Mutating a nanobody against a CheW-like protein from Crocosphaera

The target is a CheW-like domain-containing protein from Crocosphaera, and the sequence used here may be just one domain of it.

Target sequence: MSTTETSSLSRLEELLPQLFETPQIQGEPYLRCQLTPEINGLVSMEFVRESLLVPGEQVTFLPNMSSFVMGLITSRDRVFFVIDLPHLLGLTSPCPLLQTYQMIVIRTSSLMSQTNNKELFLGLAVPRIQGVIRVISEERETPQKDLPESLLPFIQETLKEGDNTLPILNLINIVQKVAEN

The site combines helix, strand and loop residues, many of them hydrophobic. The binder is a nanobody (VHH) of 124 residues.

Starting nanobody: QVQLQQSGGGLVQAGGSLRLSCAASGRTEIVFNVGWFRQAPGKEREFVGGIHRLVDSTTYADSVRGRFTISRDDAKATVYLQMNSLKPEDTAVYYCATGIGPGKDWSVSAFDIWGQGTQVTVSS

A model of the two together, with the target as the first chain:
């Protein structure tokens, strides 16, 4: 009956995993972003390193490349190419110079199942990063023709969100498009 | 900010093998492609083969396909050119190079950082 101090420590040790557990929310996490005023998309959080607001002055623009390669981030601990995602997807003209860019930084070596010691990154510039949603397998649908034809090669699956179709982007195909030039 | 240091090469009899190395240093985060080129006396520099890190693919010129193999060791930031079944017409100075941007374009003009060159001589 007199196990007060030992009992208190044991109870705390039992509770520690619960304190650090992810909330019991069903489904896989996806980053929701705007691609155009009419079209939003989903990016699997599994391959997202971070999302950033980047001052335009930190981007070194590279004009003699594919039109969707905007330039390069060259900070002390961050070096990656910046991809104009809506333009790569065939949805928009090239992004104009902005004071600030919203970027989704993805891990490409993990995505492409490479065994490199050193991860390579790409920054996907988008008009707006909107937040995280969770997707369960029952909500997933095969791609439908109510999205622009240029986008179809880059759609893994779709969801319905109200009256709108919400594409899950195929990051492997996006990275392959970057590599093609 | 990127430097390429070559090693290997030398003299070998026809039918022999050599392995060339190309070690990258500096800001290797922007080294997405490595191409091998060669230049025989009196000729223009020509593409031999290349490797792209994003998609882990290799490409070879027709004249070397099946005989040359490109591989990499990411821990050493090094790309290798294994040359087998060498012929006298493979005699040249061999260069490694890395290109501009994240895509692949194997034309000479797409490459702005070059190794110092390594002589390969194949005697008959």
């Amino acid at each position: 009956m007199s196990t007060t101090e030992t009992s208190s420590l044991s109870r705390l040790e039992e509770l520690l995993p619960q304190l650090f557990e992810t909330p019991q929310i069903q489904g896989e996490p996806y980053l929701r972003c705007q691609l155009t005023p009419e079209i939003n998309g989903l990016v699997s959080m599994e391959f997202v390193r971070e999302s950033l607001l980047v001052p335009g002055e930190q981007v070194t623009f590279l004009p003699n490349m594919s039109s969707f390669v905007m330039g390069l981030i060259t900070s002390r601990d961050r070096v990656f190419f910046v991809i104009d995602l809506p333009h790569l997807l065939g949805l928009t003209s090239p992004c104009p110079l902005l004071q600030t860019y919203q970027m989704i930084v993805i891990r490409t070596s993990s995505l492409m199942s490479q065994t490199n010691n050193k991860e390579l990154f790409l920054g996907l510039a988008v008009p707006r990063i909107q937040g995280v949603i969770r997707v369960i397998s029952e909500e997933r649908e095969t791609p439908q023709k109510d999205l622009p034809e240029s986008l179809l090669p880059f759609i893994q699956e779709t969801l319905k969100e109200g009256d709108n179709t919400l594409p899950i982007l195929n990051l492997i195909n996006i990275v392959q498009k970057v590599a093609e030039n | 900010q990127v430097q390429l240091q070559q090693s290997g090469g030398g003299l070998v009899q026809a039918g022999g093998s050599l392995r060339l190395s190309c070690a990258a240093s500096g800001r290797t985060e922007i080294v997405f492609n490595v191409g091998w080129f060669r230049q025989a006396p009196g000729k223009e520099r020509e593409f031999v083969g290349g490797i792209h890190r994003l998609v882990d693919s290799t490409t070879y010129a027709d004249s070397v396909r099946g005989r040359f193999t490109i591989s990499r060791d990411d821990a050493k930031a090094t790309v290798y050119l294994q040359m087998n079944s060498l012929k006298p017409e493979d005699t040249a100075v061999y260069y490694c190079a890395t290109g501009i941007g994240p895509g692949k374009d194997w034309s000479v003009s797409a490459f702005d950082i070059w190794g110092q060159g390594t002589q390969v001589t194949v005697s008959s």

Residues are numbered sequentially along each chain, not by an antibody scheme. On the target, strands contribute L72, V79, F81 and L122, helices contribute T108 and residues from V175 to E180, and loops add M65, V69, Q114, K118, L120 and N181. Every structure and every change in binding described here is computed, not measured. Each mutant is made from the incumbent, the best design so far, and compared with it.

1. What happens when CDR3 of the nanobody changes from G to F at position 103? Prediction: the mutant ranks far lower than the starting design. G103 only grazes target V178, A179 and N181, and with phenylalanine there the nanobody has no reliable placement. A large, rigid ring may need more room than the end of this target helix offers.

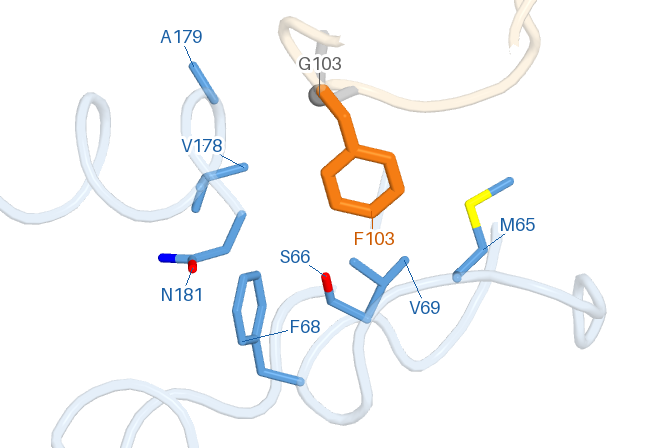
G to F at position 103, with the old side chain in gray, the new one in orange and target residues, including V178, A179 and N181, in blue. Only one of the repeated predictions is pictured each time, with dashes for its possible hydrogen bonds; the description keeps to bonds found in a majority of the models.

2. How does F to I at position 32, in CDR1, fare? Prediction: it comes out ahead and becomes the incumbent. F32 rests against target F81, L120 and L122, whereas I32 keeps only F81 and L120. Elsewhere, binder D56 gains contact with target Q114, binder T28 loses its hydrogen bond to target K118, and binder D74 leaves target N116. A smaller hydrophobic side chain may let the loops settle differently, but the contacts alone do not explain the gain.

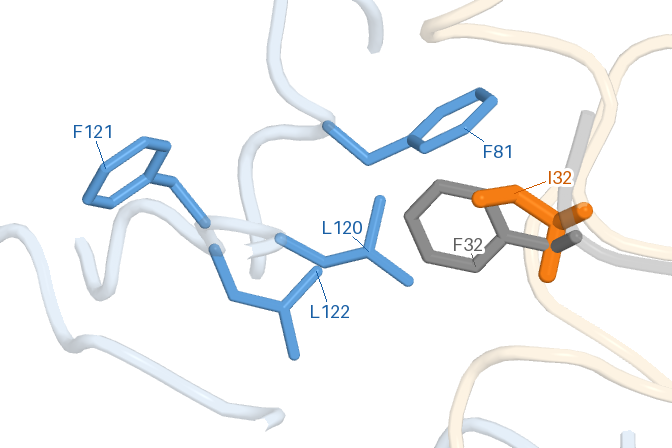
F to I at position 32, beside target F81, L120 and L122.

3. What does R to Y at position 53, in CDR2, do? Prediction: the modelled interaction gets much weaker. R53 lies against target L120 and makes a backbone hydrogen bond to target Q114, while the mutant cannot be positioned with confidence. Arginine's flexible chain may follow this surface in a way that a stiff ring cannot.

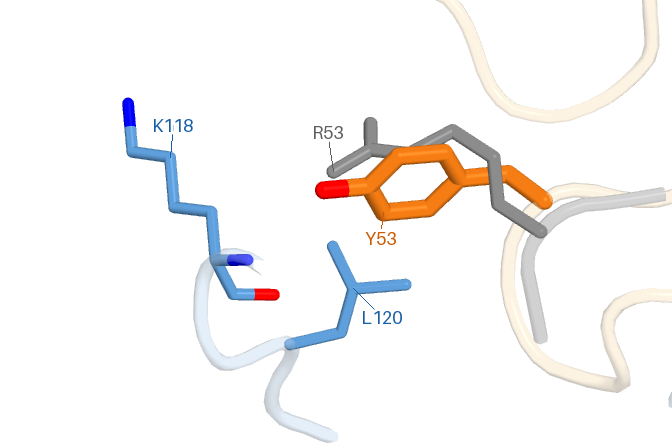
R to Y at position 53, laid onto the earlier design's pose, with target K118 and L120.

4. Back in CDR3, what follows from P to M at position 102? Prediction: the mutant ranks lower, so proline stays. Both residues touch the same hydrophobic group of target V69, F81 and V178, so the contacts do not account for the difference. Proline restricts the backbone and may hold the loop in a useful shape, which flexible methionine would not.

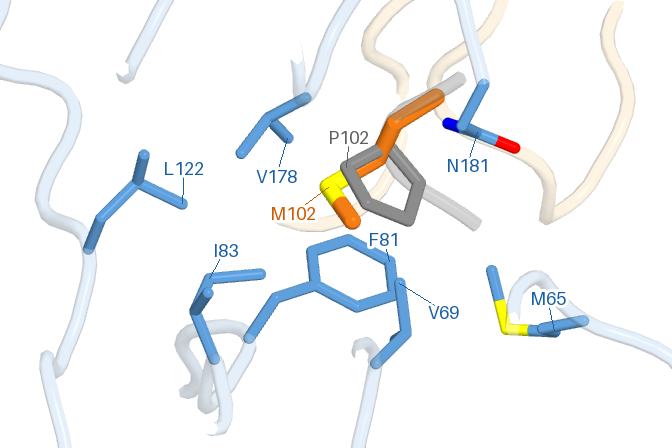
P to M at position 102, among target V69, F81 and V178.

5. How does the design respond to V to W at position 55, in CDR2? Prediction: it is expected to bind far more weakly. V55 sits against Q176 and A179 on the target helix, and no dependable arrangement emerges with tryptophan. The likely reason is that a spot suited to valine cannot hold such a bulky ring system.

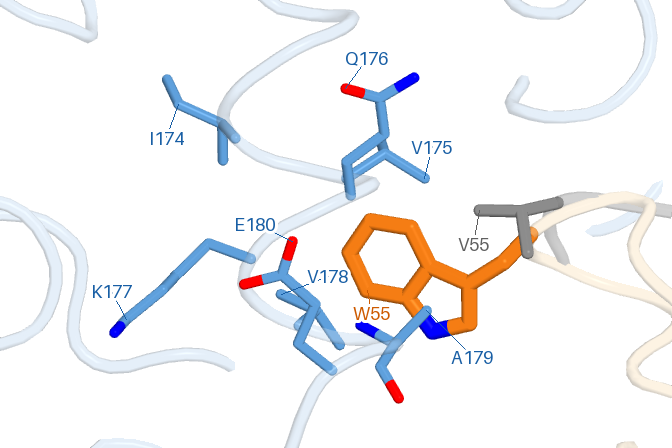
V to W at position 55, laid onto the earlier design's pose, near target V175, Q176 and A179.

6. Next door, what is the effect of D to K at position 56? Prediction: the effect is strongly negative. D56 contacts target Q114, but the lysine mutant has no convincing position on the target. The mutation both reverses the charge and lengthens the side chain, and either could be responsible.

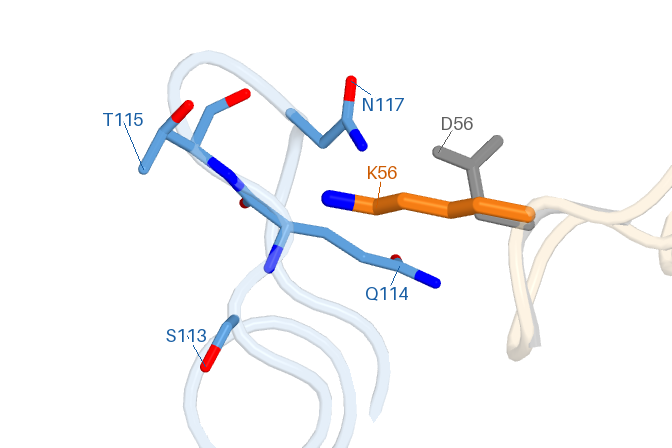
D to K at position 56, laid onto the earlier design's pose, with target Q114 and N117.

7. Where does I to S at position 30, in CDR1, leave the design? Prediction: it comes out behind the incumbent. I30 presses against target L72 and V79, while serine only brushes these residues and F81. A small polar side chain probably leaves this hydrophobic strand surface poorly covered.

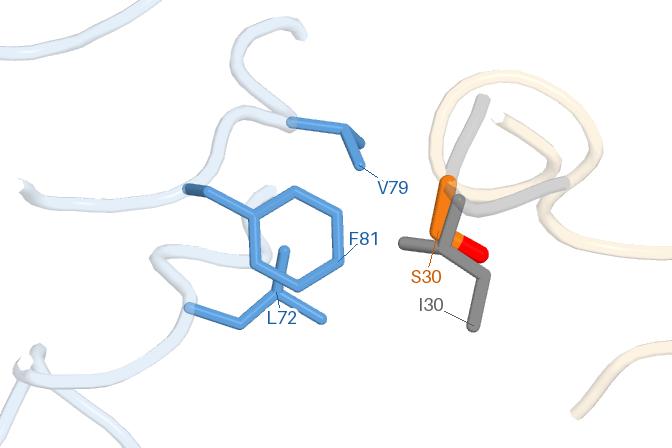
I to S at position 30, facing target L72, V79 and F81.

8. What about D to N at position 56? Prediction: the modelled interaction gets stronger, and N56 joins I32 in the incumbent. Asparagine keeps aspartate's contact with target Q114, and the nanobody's framework residue R72 gains a hydrogen bond to the same glutamine. Taken with the lysine result, this suggests that the position suits a short, neutral, polar side chain better than either charged one tried.

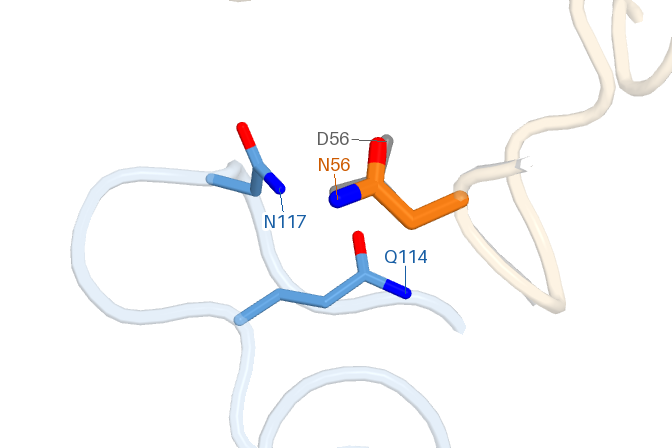
D to N at position 56, next to target Q114 and N117.

9. How does G to T at position 103 compare with the incumbent? Prediction: it ranks higher, and T103 is carried forward with I32 and N56. Where glycine hardly reaches target V178 and A179, threonine hydrogen bonds to the backbone of V178 and rests against target N181. Its neighbour, binder K104, also gains packing and a salt bridge with target E180. Threonine seems small enough to fit where phenylalanine does not, and its hydroxyl suits the exposed backbone groups typical of a helix end.

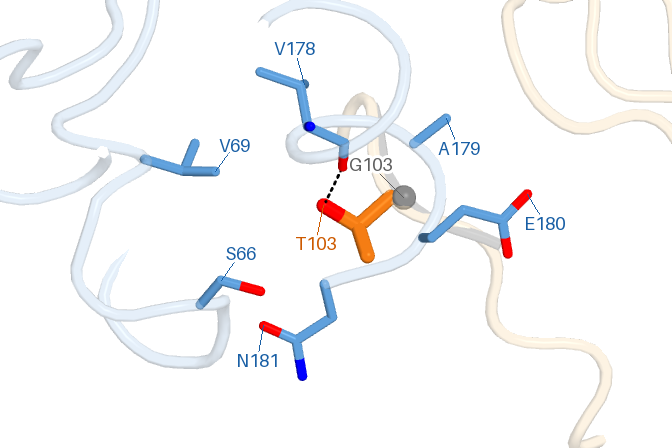
G to T at position 103, with target V178, A179, E180 and N181.

10. What comes of K to V at position 104? Prediction: the mutant falls far behind. Valine keeps the backbone-to-backbone hydrogen bond with target A179 but loses lysine's packing and salt bridge with target E180. Contacts shift elsewhere too: binder L54 trades target Q114 and L120 for V175 and V178, and binder R72 loses its hydrogen bond to Q114. The missing charge pair is a plausible cause, though the wider rearrangement may contribute.

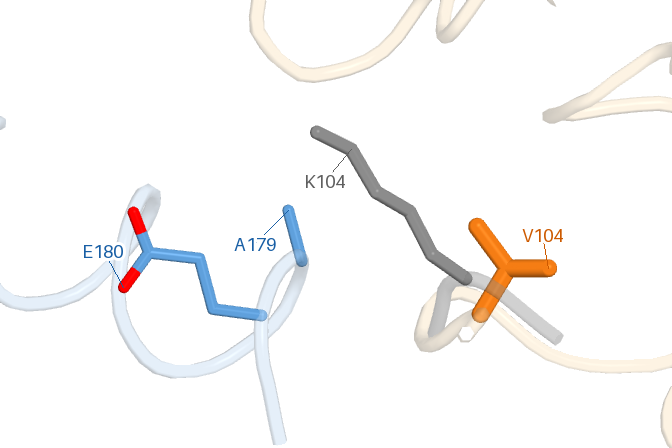
K to V at position 104, beside target A179 and E180.

11. Which way does P to Y at position 102 move the design? Prediction: it ranks far lower. Proline nestles among target V69, F81 and V178, whereas the placement of the tyrosine mutant is uncertain. Methionine and tyrosine both give up proline's compact shape and backbone restraint, and the larger loss here may reflect the added difficulty of fitting an aromatic ring.

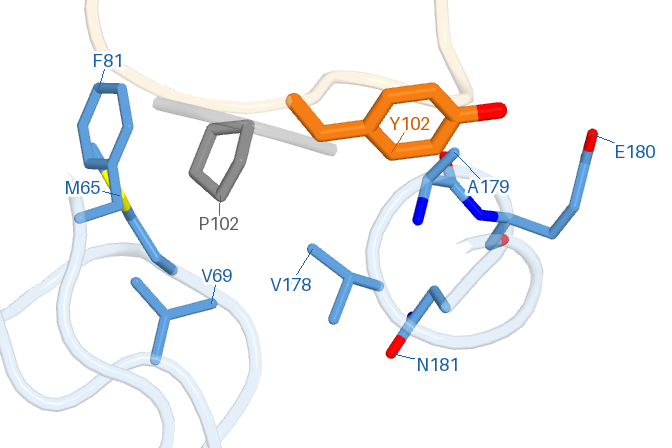
P to Y at position 102, laid onto the earlier design's pose, among target V69, F81 and V178.

12. In CDR2, what does H to Y at position 52 bring? Prediction: the mutant is expected to bind much more weakly. H52 leans on target A179, and the tyrosine version yields no trustworthy model of the complex. Both side chains are aromatic, but tyrosine is longer and may crowd the target helix.

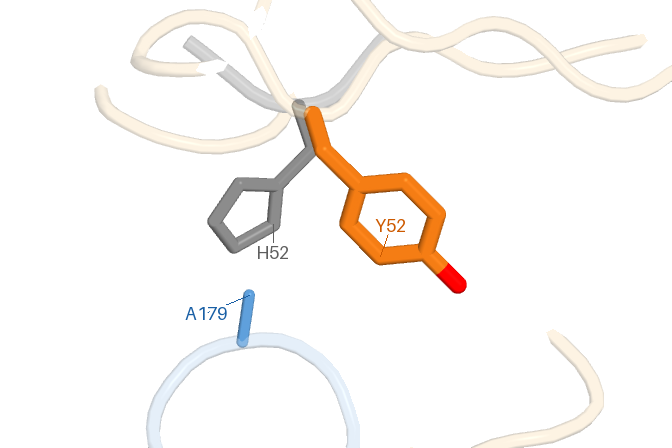
H to Y at position 52, laid onto the earlier design's pose, with target A179.

13. How does L to E at position 54 turn out? Prediction: the effect is large and negative. L54 lies against target T108, L120 and L122 and makes a backbone hydrogen bond to target Q114. The mutant sits differently on the target, with E54 touching V132 and forming a backbone hydrogen bond and a salt bridge with R134. The original, largely hydrophobic patch probably disfavors a buried charge, and the new contacts do not make up for leaving it.

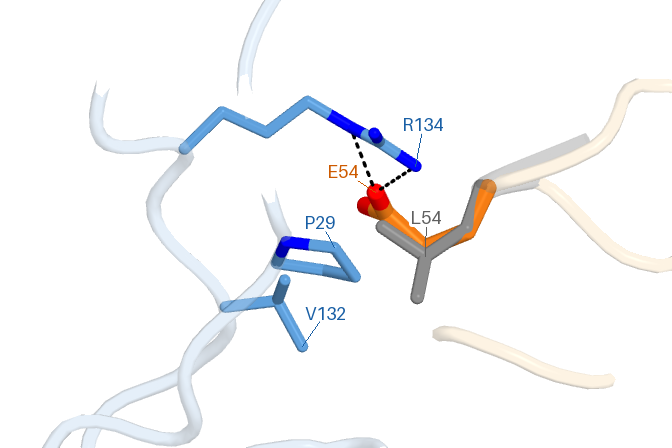
L to E at position 54, with the old binder laid onto the new pose, near target P29, V132 and R134.

14. What is the result of R to F at position 53? Prediction: the modelled interaction becomes far weaker. Arginine contacts target L120, whereas phenylalanine lies against target K118. Binder T28 gains a backbone hydrogen bond to K118 and binder L54 reaches target V175, but L54 loses L120, and both L54 and binder R72 lose their hydrogen bonds to target Q114. As with tyrosine, a ring here appears to disturb how CDR2 is seated.

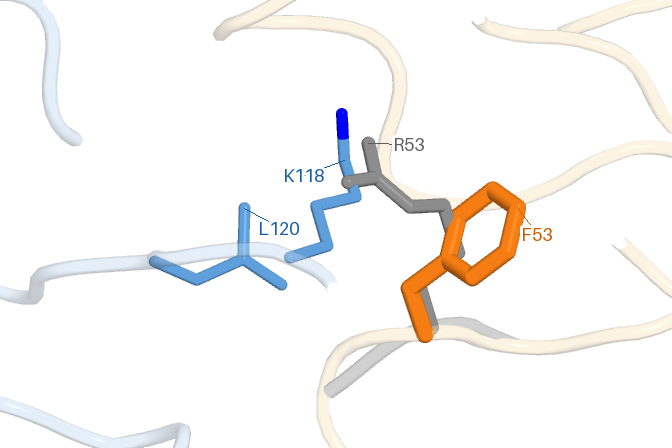
R to F at position 53, with target K118 and L120.

15. How does R to N at position 53 fare? Prediction: it ranks lower, and arginine stays. Asparagine only skims target Q114 and L120, so it is probably too short to replace arginine's packing against L120. The loss is smaller than with either aromatic residue, which suggests that a short side chain disrupts less here than a ring does.

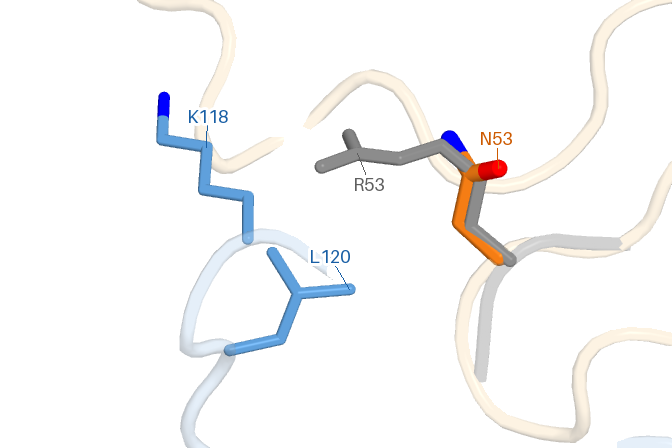
R to N at position 53, with target K118 and L120.

The best design overall carries three mutations: F to I at position 32, D to N at position 56 and G to T at position 103. It is predicted to bind far more tightly than the starting nanobody, and its interface is modelled with confidence.

Final nanobody: QVQLQQSGGGLVQAGGSLRLSCAASGRTEIVINVGWFRQAPGKEREFVGGIHRLVNSTTYADSVRGRFTISRDDAKATVYLQMNSLKPEDTAVYYCATGIGPTKDWSVSAFDIWGQGTQVTVSS

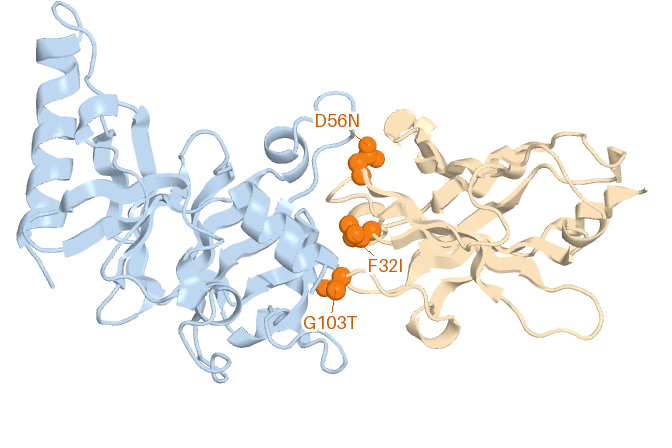
The whole final complex, with the target in pale blue, the binder in pale orange and the side chains that differ from the start as orange spheres.

The predictions favor a binder that covers this target's hydrophobic surface with nonpolar side chains of modest size. Binder I30 covers target L72 and F81, binder L54 covers T108, L120 and L122, and binder P102 fits among V69, F81 and V178. Binder I100 adds packing against target L62, M65 and F81, and binder R27, E29 and D74 also touch the target, though none of these four is tested by mutation. At position 32 isoleucine is preferred to phenylalanine, even though it is not among the final design's main contacts.

Around that core, the predictions favor well-matched polar partners. Target Q114 is best served by neutral N56, together with hydrogen bonds from binder R72 and the L54 backbone. The target's last helix suits binder H52 and V55 along its side, a small hydrogen-bonding residue at 103 for the backbone of V178, and a lysine at 104 to pair with E180. At binder position 53, long, flexible arginine against target L120 outranks every alternative tried.

The changes to avoid, by these predictions, are large aromatic replacements at binder positions 52, 53, 55, 102 and 103, methionine in place of P102, a small polar residue at 30, a negative charge at 54, lysine at 56, and a short, uncharged side chain at 104.